Minibinder mutations against an NAD(P)H-dependent oxidoreductase

The binder covers a surface of helices and loops on an NAD(P)H-dependent oxidoreductase from Armatimonadota, where hydrophobic side chains lie among polar and charged ones. All structures and binding outcomes described here are computed, not measured.

Target sequence: MRNDDRPYRSRIDNLSEMSRVLIINGSLGGRQGNTAELLAIASDALEPKAQVSHLELVREPSMDRILEEVQKADGFLFGTGTYWDSWGSPMQRFLEMTAHTEGSVLWFGKPAGVIVTAHAVGAKSVVSRLFGVLNMYGMLIPPMSGMAYTFVNEVALQTASDHLRDELWKAEDALVVVHNLLQAVEGGRDWRSWSTCEGQSGEKWLFAYSGREPSPS

Starting binder, 71 residues in three helices: MTEEEREEKIKLAKKAAVKVMLYLKHGSDVETDEDIKRIIHEVMEDNGVEDSEETAQQILDILQELLSEMQ

The predicted pose of the binder on its target:
């Protein structure tokens, strides 16, 4: 069997047939916040491989335009800050205004990724809650397609030893999110993983740093 | 507090930030300021600092100041 069974496409045809990824920025800061900075890293990684469009929910008044962009997309990357343990109000409004489209062809089967920023904590629970809503809309959740990044990460990265840095979320982990999002959009299964603690060694990491020993097994 | 005391608490706040982020990525329990304070108490114990709620709160306040300076 041939390794490449897809027909050859011209450069112009390839551009017109490239997968479309819609980046939906639901942060209060819009283009000028930390959410936007991480989404820009993701966008830069996507642009060689996909057509990328952007919605800034805080600055987008028209639901008709939002739904038009959603309809065109093959996959989504959502970004938000964390405000009082929840996503930003532009994201909340978007979800309320689109609730009637739940389960429609606008979303169904399209993969989604999530990037959440926070001042300190709460971002990981926001990732989880947002994915719950997106999946109920009918979106597919790829492996390692959601991450949190905080200002506490910035302090931690400046302080941590070199090998501890590999165990922290870094801005470049957004490249893992994007890679897996694209795999899902394109029907691939070549998943990428960010660094993880190995089995019980993850607990050893935390115990070694704290001075406590893990339970023997 | 003296400048020396503040510098020591800044070091502890930075160590707490590292530990908070390790928990955030690989653990499950850092959702509130009380979770951060629990971790600060762990860092204080690990570094031989007398464990008091007043000192833990001061370290938390310093961490929050560091975060504000980074914007």

Each step mutates the template, the best binder so far, and is compared with it.

1. With asparagine in place of Asp46, predicted binding is about unchanged. The aspartate in binder helix 2 rests against the target's Ser210, whereas asparagine has no stable partner, so that contact appears dispensable. The starting design remains the template.

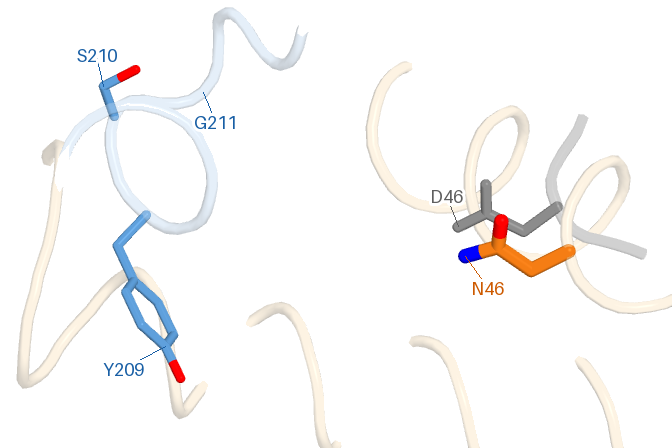
Asparagine in place of Asp46 near target Tyr209, Ser210 and Gly211, with the old side chain gray, the new one orange and target residues blue. Dashes in these pictures mark polar contacts in a single prediction; the description keeps to bonds found in a majority of the models.

2. Threonine in place of His26 and valine in place of Asp46 are expected to reduce affinity and are dropped. The complex can no longer be modelled reliably. In helix 1, His26 hydrogen-bonds to target Glu167 and lies against Thr196 and Cys197. Its loss is the likelier cause given step 1, although valine is not tested alone.

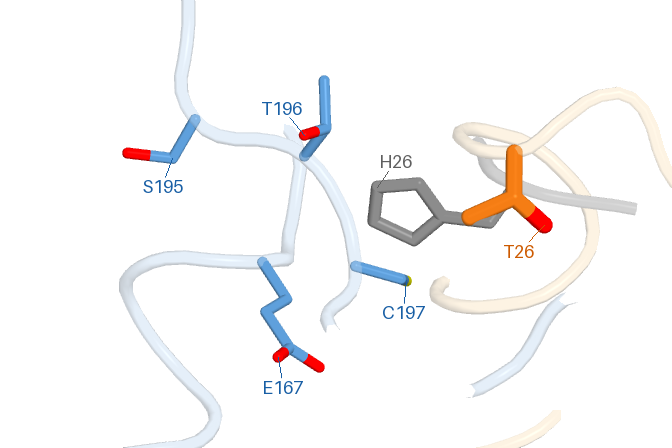
Threonine in place of His26, with target Glu167, Thr196 and Cys197.

3. Arginine in place of Glu31 leaves computed binding much the same. Either loop residue only grazes target Asp85, Val121 and Gly122, which may be why reversing the charge matters little. The template stands.

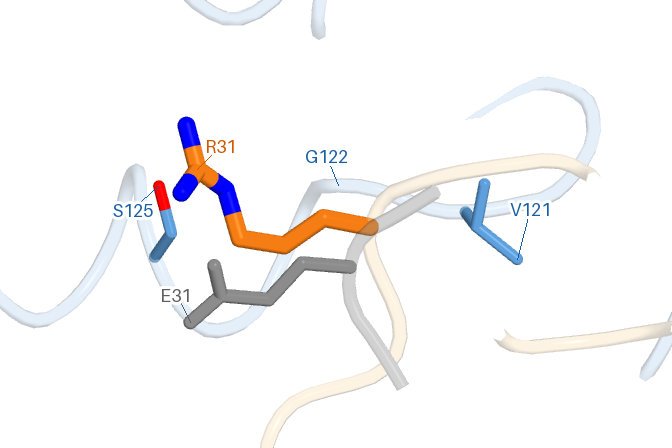
Arginine in place of Glu31, with target Val121, Gly122 and Ser125.

4. With glutamate in place of Leu24, the modelled interaction gets stronger, giving a new template. This helix 1 residue keeps its main-chain hydrogen bond to target Lys124, gives up packing on Trp169 and adds a hydrogen bond to the Lys124 backbone. A carboxylate can accept bonds from backbone amides, as leucine cannot, which plausibly explains the gain.

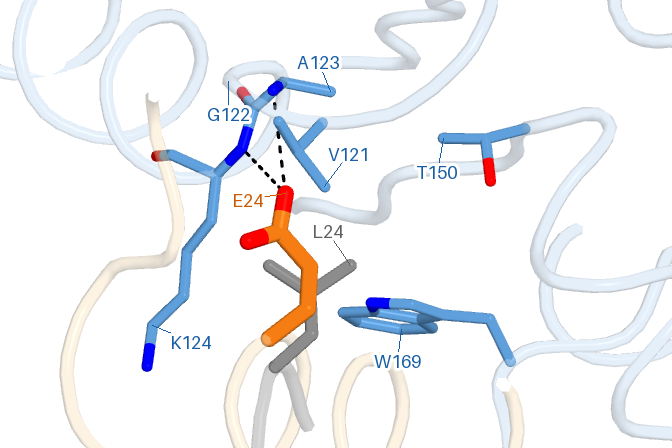
Glutamate in place of Leu24, with target Gly122, Lys124 and Trp169.

5. Aspartate in place of Glu42 has no clear effect on predicted binding and is not kept. Neither acid holds a lasting contact with the target from this helix 2 position.

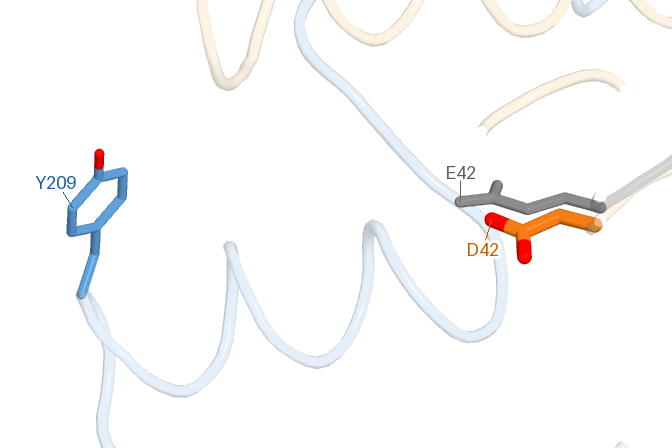
Aspartate in place of Glu42, with target Tyr209.

6. Isoleucine in place of Leu67 is expected to enhance affinity and enters the template. From helix 3 it retains packing on target Phe151 and Val152 and adds His119, while binder Met70 reaches target Gln158. Branching closer to the backbone seems to suit this site.

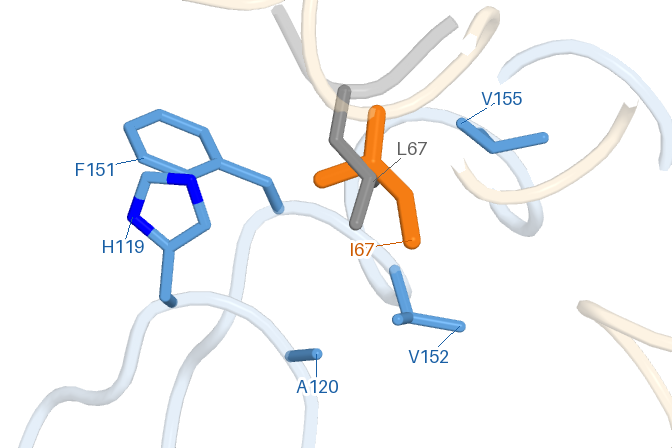
Isoleucine in place of Leu67, with target His119, Phe151 and Val152.

7. With phenylalanine in place of Ala17, computed binding goes down, so alanine stays. The ring adds target Val152 to alanine's partners, Val155 and Ala156, but binder Lys14, Val18 and Leu22 each lose packing. The added bulk probably keeps helix 1 from seating closely.

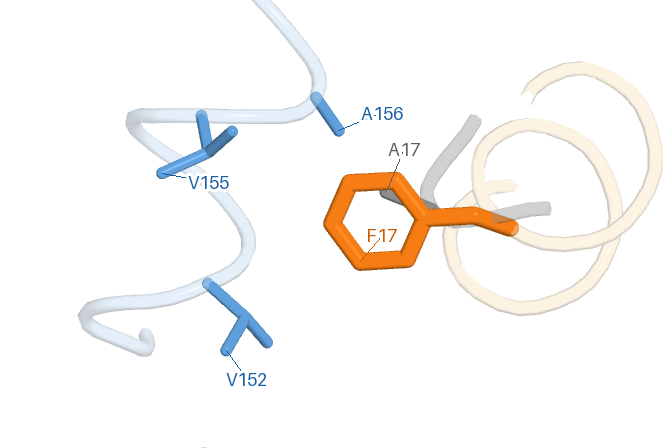
Phenylalanine in place of Ala17, with target Val152, Val155 and Ala156.

8. Leucine in place of Glu31 and proline in place of Glu42 are expected to hurt, and both are discarded. Position 31 loses the contact it now has with target Ser125, and binder Val30 loses its hold on target Val121 and Gly122. Proline only brushes target Gly211 and may distort helix 2. Either mutation could be responsible.

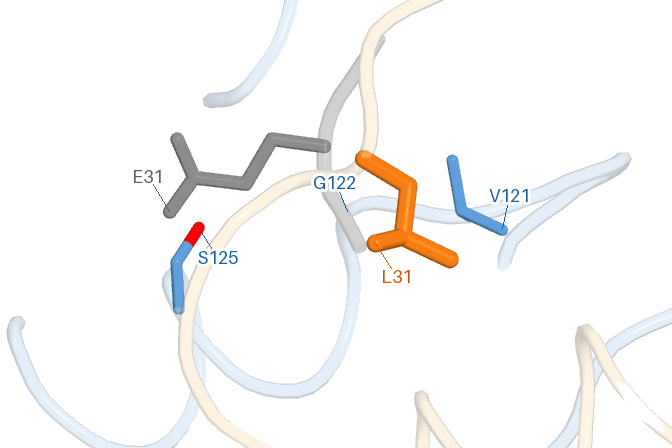
Leucine in place of Glu31, with target Val121, Gly122 and Ser125.

9. Arginine in place of Tyr23 leaves the modelled interaction about as strong, and tyrosine is retained. In this template the ring only skims target Lys124 and Trp205, so little seems lost when arginine finds no partner.

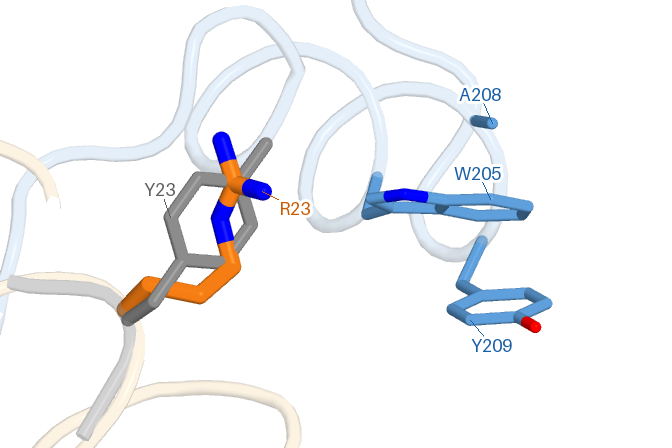
Arginine in place of Tyr23, with target Trp205, Ala208 and Tyr209.

10. With lysine in place of Met21, glutamate in place of Arg38, arginine in place of Met70 and tyrosine in place of Gln71, predicted binding is reduced. Lys21 gains hydrogen bonds to target Ala120 and Thr150, but may pay for burying a charge beside Val152 and Ala156. Arg70 loses most of methionine's packing, Tyr71 trades a hydrogen bond to target His119 for one to Asn34, and position 38 stays clear of the target. None is carried forward.

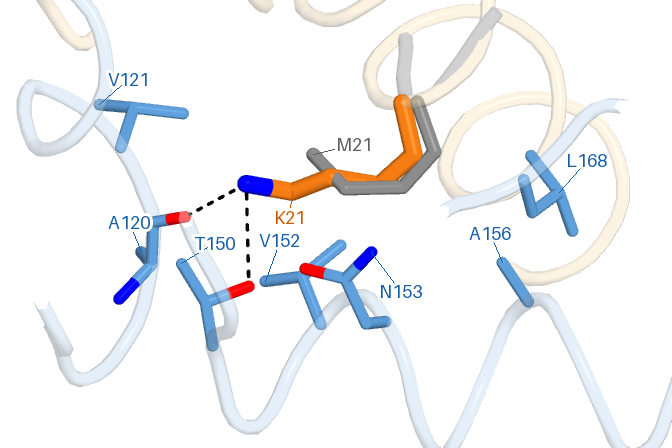
Lysine in place of Met21, with target Ala120, Thr150, Val152 and Ala156.

11. Arginine in place of Lys14 and phenylalanine in place of Gln64 are expected to help, and both join the template. Arginine lies on target Thr159 as lysine does. Phenylalanine packs on target Ala120, where glutamine has no lasting contact. This hydrophobic contact may explain the gain, though the mutations are not separated.

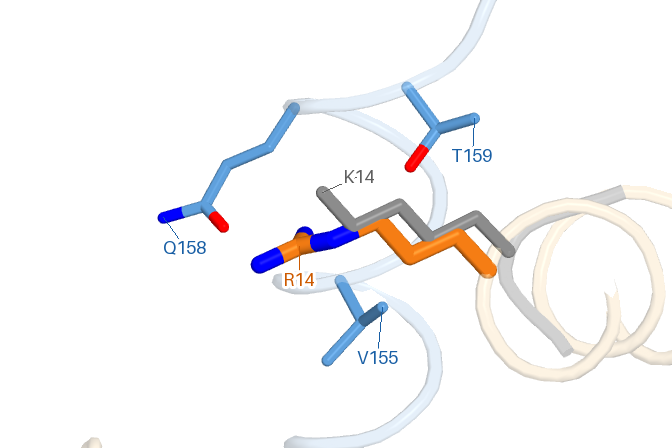
Arginine in place of Lys14, with target Val155, Gln158 and Thr159.

12. With tyrosine in place of Ile67, computed binding goes down sharply, and isoleucine stays. Of target His119, Phe151 and Val152, tyrosine keeps only Phe151. Binder Phe64 also leaves target Ala120, and binder Gln71 loses its hydrogen bond to His119, suggesting that the ring is too large and displaces helix 3.

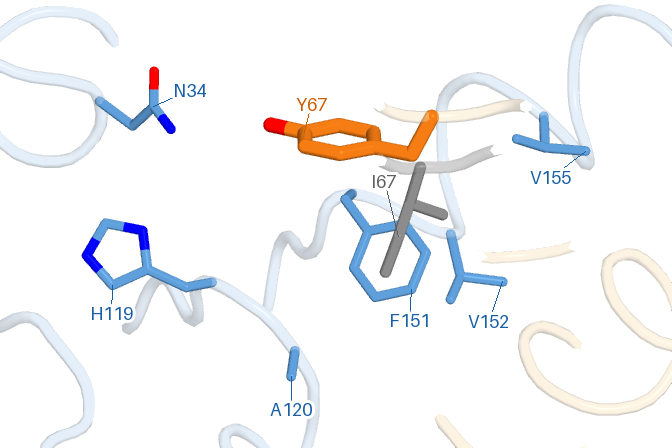
Tyrosine in place of Ile67, with target His119, Phe151 and Val152.

13. With aspartate in place of Glu31, asparagine in place of Thr32, aspartate in place of Ser68 and glutamine in place of Met70, predicted binding is improved. Binder Asp31 and the neighboring Asp29 now hydrogen-bond to target Ser125. Gln70 preserves methionine's packing and adds a hydrogen bond to target Gln158, while Asn32 and Asp68 only graze the target. The new polar bonds probably contribute, and all four mutations are kept.

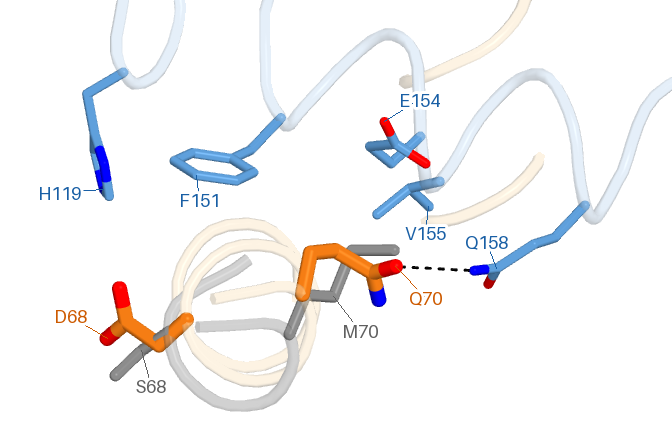
Glutamine in place of Met70 and aspartate in place of Ser68, with target His119, Phe151 and Gln158.

14. Lysine in place of Tyr23, threonine in place of Ser28, glutamate in place of Asp29 and tyrosine in place of His41 make the modelled interaction weaker. The longer Glu29 still touches target Lys124 and Ser125 but loses the salt bridge to the first and the hydrogen bond to the second. That is the likeliest cause, since the other new residues make no sustained contact. The template is unchanged.

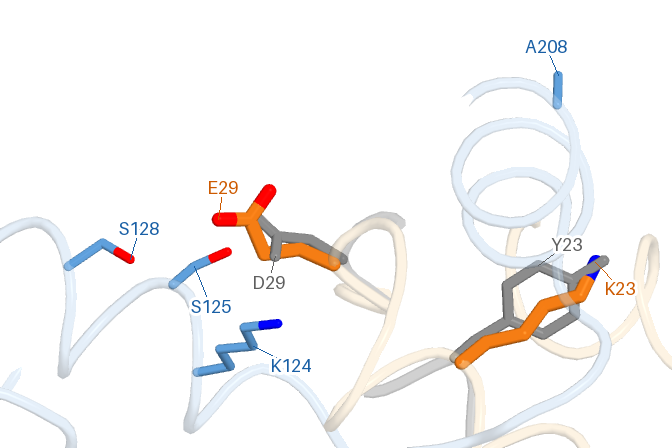
Glutamate in place of Asp29 and lysine in place of Tyr23, with target Lys124, Ser125 and Ala208.

15. With valine in place of Ile67, computed binding goes up, and valine is adopted. It contacts the same target residues, His119, Phe151 and Val152, so the contacts alone do not explain the gain. A preference for a compact, beta-branched side chain would fit all the residues tried here.

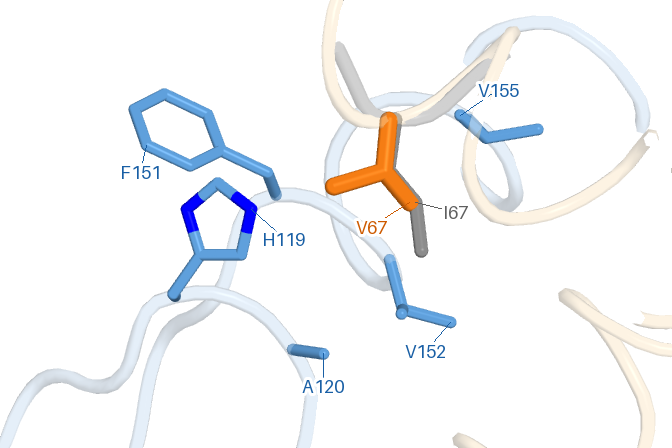
Valine in place of Ile67, with target His119, Phe151 and Val152.

16. Asparagine in place of Arg14, phenylalanine in place of Leu22, tyrosine in place of Glu24 and leucine in place of Phe64 are expected to reduce affinity greatly. Both new rings contact more of the target, and Asn14 hydrogen-bonds to its Thr159. However, Leu64 misses target Ala120, binder Val20 leaves target Val152, and binder Asp29 loses its salt bridge. Crowding along helix 1 is one possible cause, and the set is discarded.

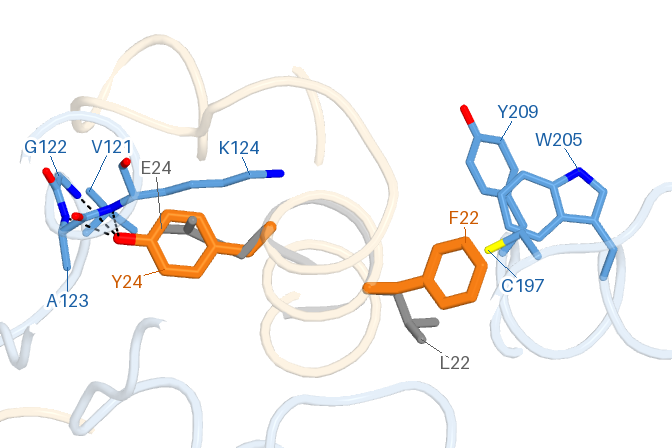
Tyrosine in place of Glu24 and phenylalanine in place of Leu22, with target Val121, Lys124, Trp205 and Tyr209.

17. With tyrosine in place of Arg14, isoleucine in place of Asn32, glutamate in place of Asp68 and phenylalanine in place of Gln70, predicted binding is much reduced. Tyr14 and Ile32 gain packing, but the hydrogen bonds that Asp68 and Gln70 now make to target His119 and Gln158 disappear, as does the salt bridge from binder Asp29. The packing apparently fails to compensate, and the template is retained.

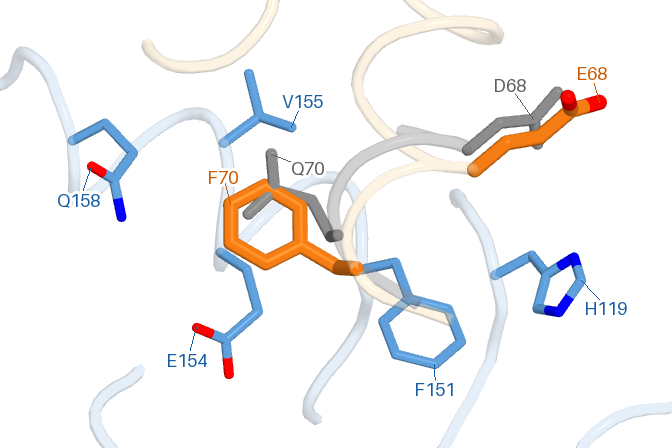
Phenylalanine in place of Gln70 and glutamate in place of Asp68, with target His119, Phe151 and Gln158.

The best design comes from step 15 and has far stronger predicted binding than the start, with a confidently modelled interface. Its new residues are Arg14, Glu24, Asp31, Asn32, Phe64, Val67, Asp68 and Gln70.

Final sequence: MTEEEREEKIKLARKAAVKVMLYEKHGSDVDNDEDIKRIIHEVMEDNGVEDSEETAQQILDILFELVDEQQ

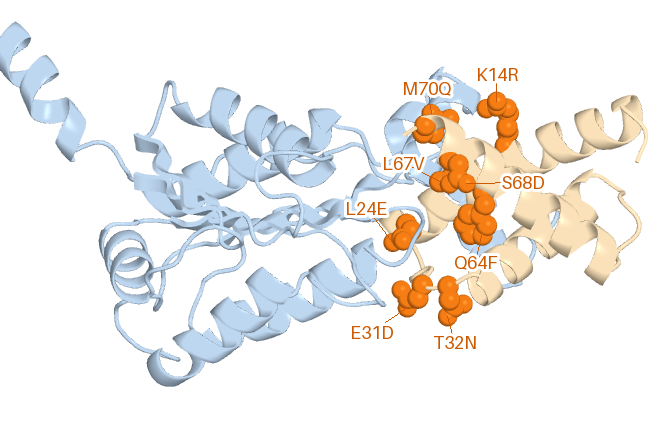
The final complex, with the target pale blue, the binder pale orange and side chains that differ from the start as orange spheres.

The predictions favor close hydrophobic packing on the target's Phe151, Val152, Val155 and Ala156, with alanine at binder position 17, valine at 67 and probably methionine at 21. Binder Leu22, Lys25 and His26 hold the target's Glu167 to Asp173 loop throughout the better designs. Against the target's Gly122 to Ser125 stretch, the predictions favor acids, namely glutamate at 24 and, on evidence from combined mutations, aspartate at 29 and 31. Similar joint evidence supports phenylalanine at 64 and hydrogen-bonding residues at 68 and 70. They argue against aromatic rings at 17 and 67 and, less directly, against losing His26, burying a charge at 21 or lengthening Asp29 and Asp68.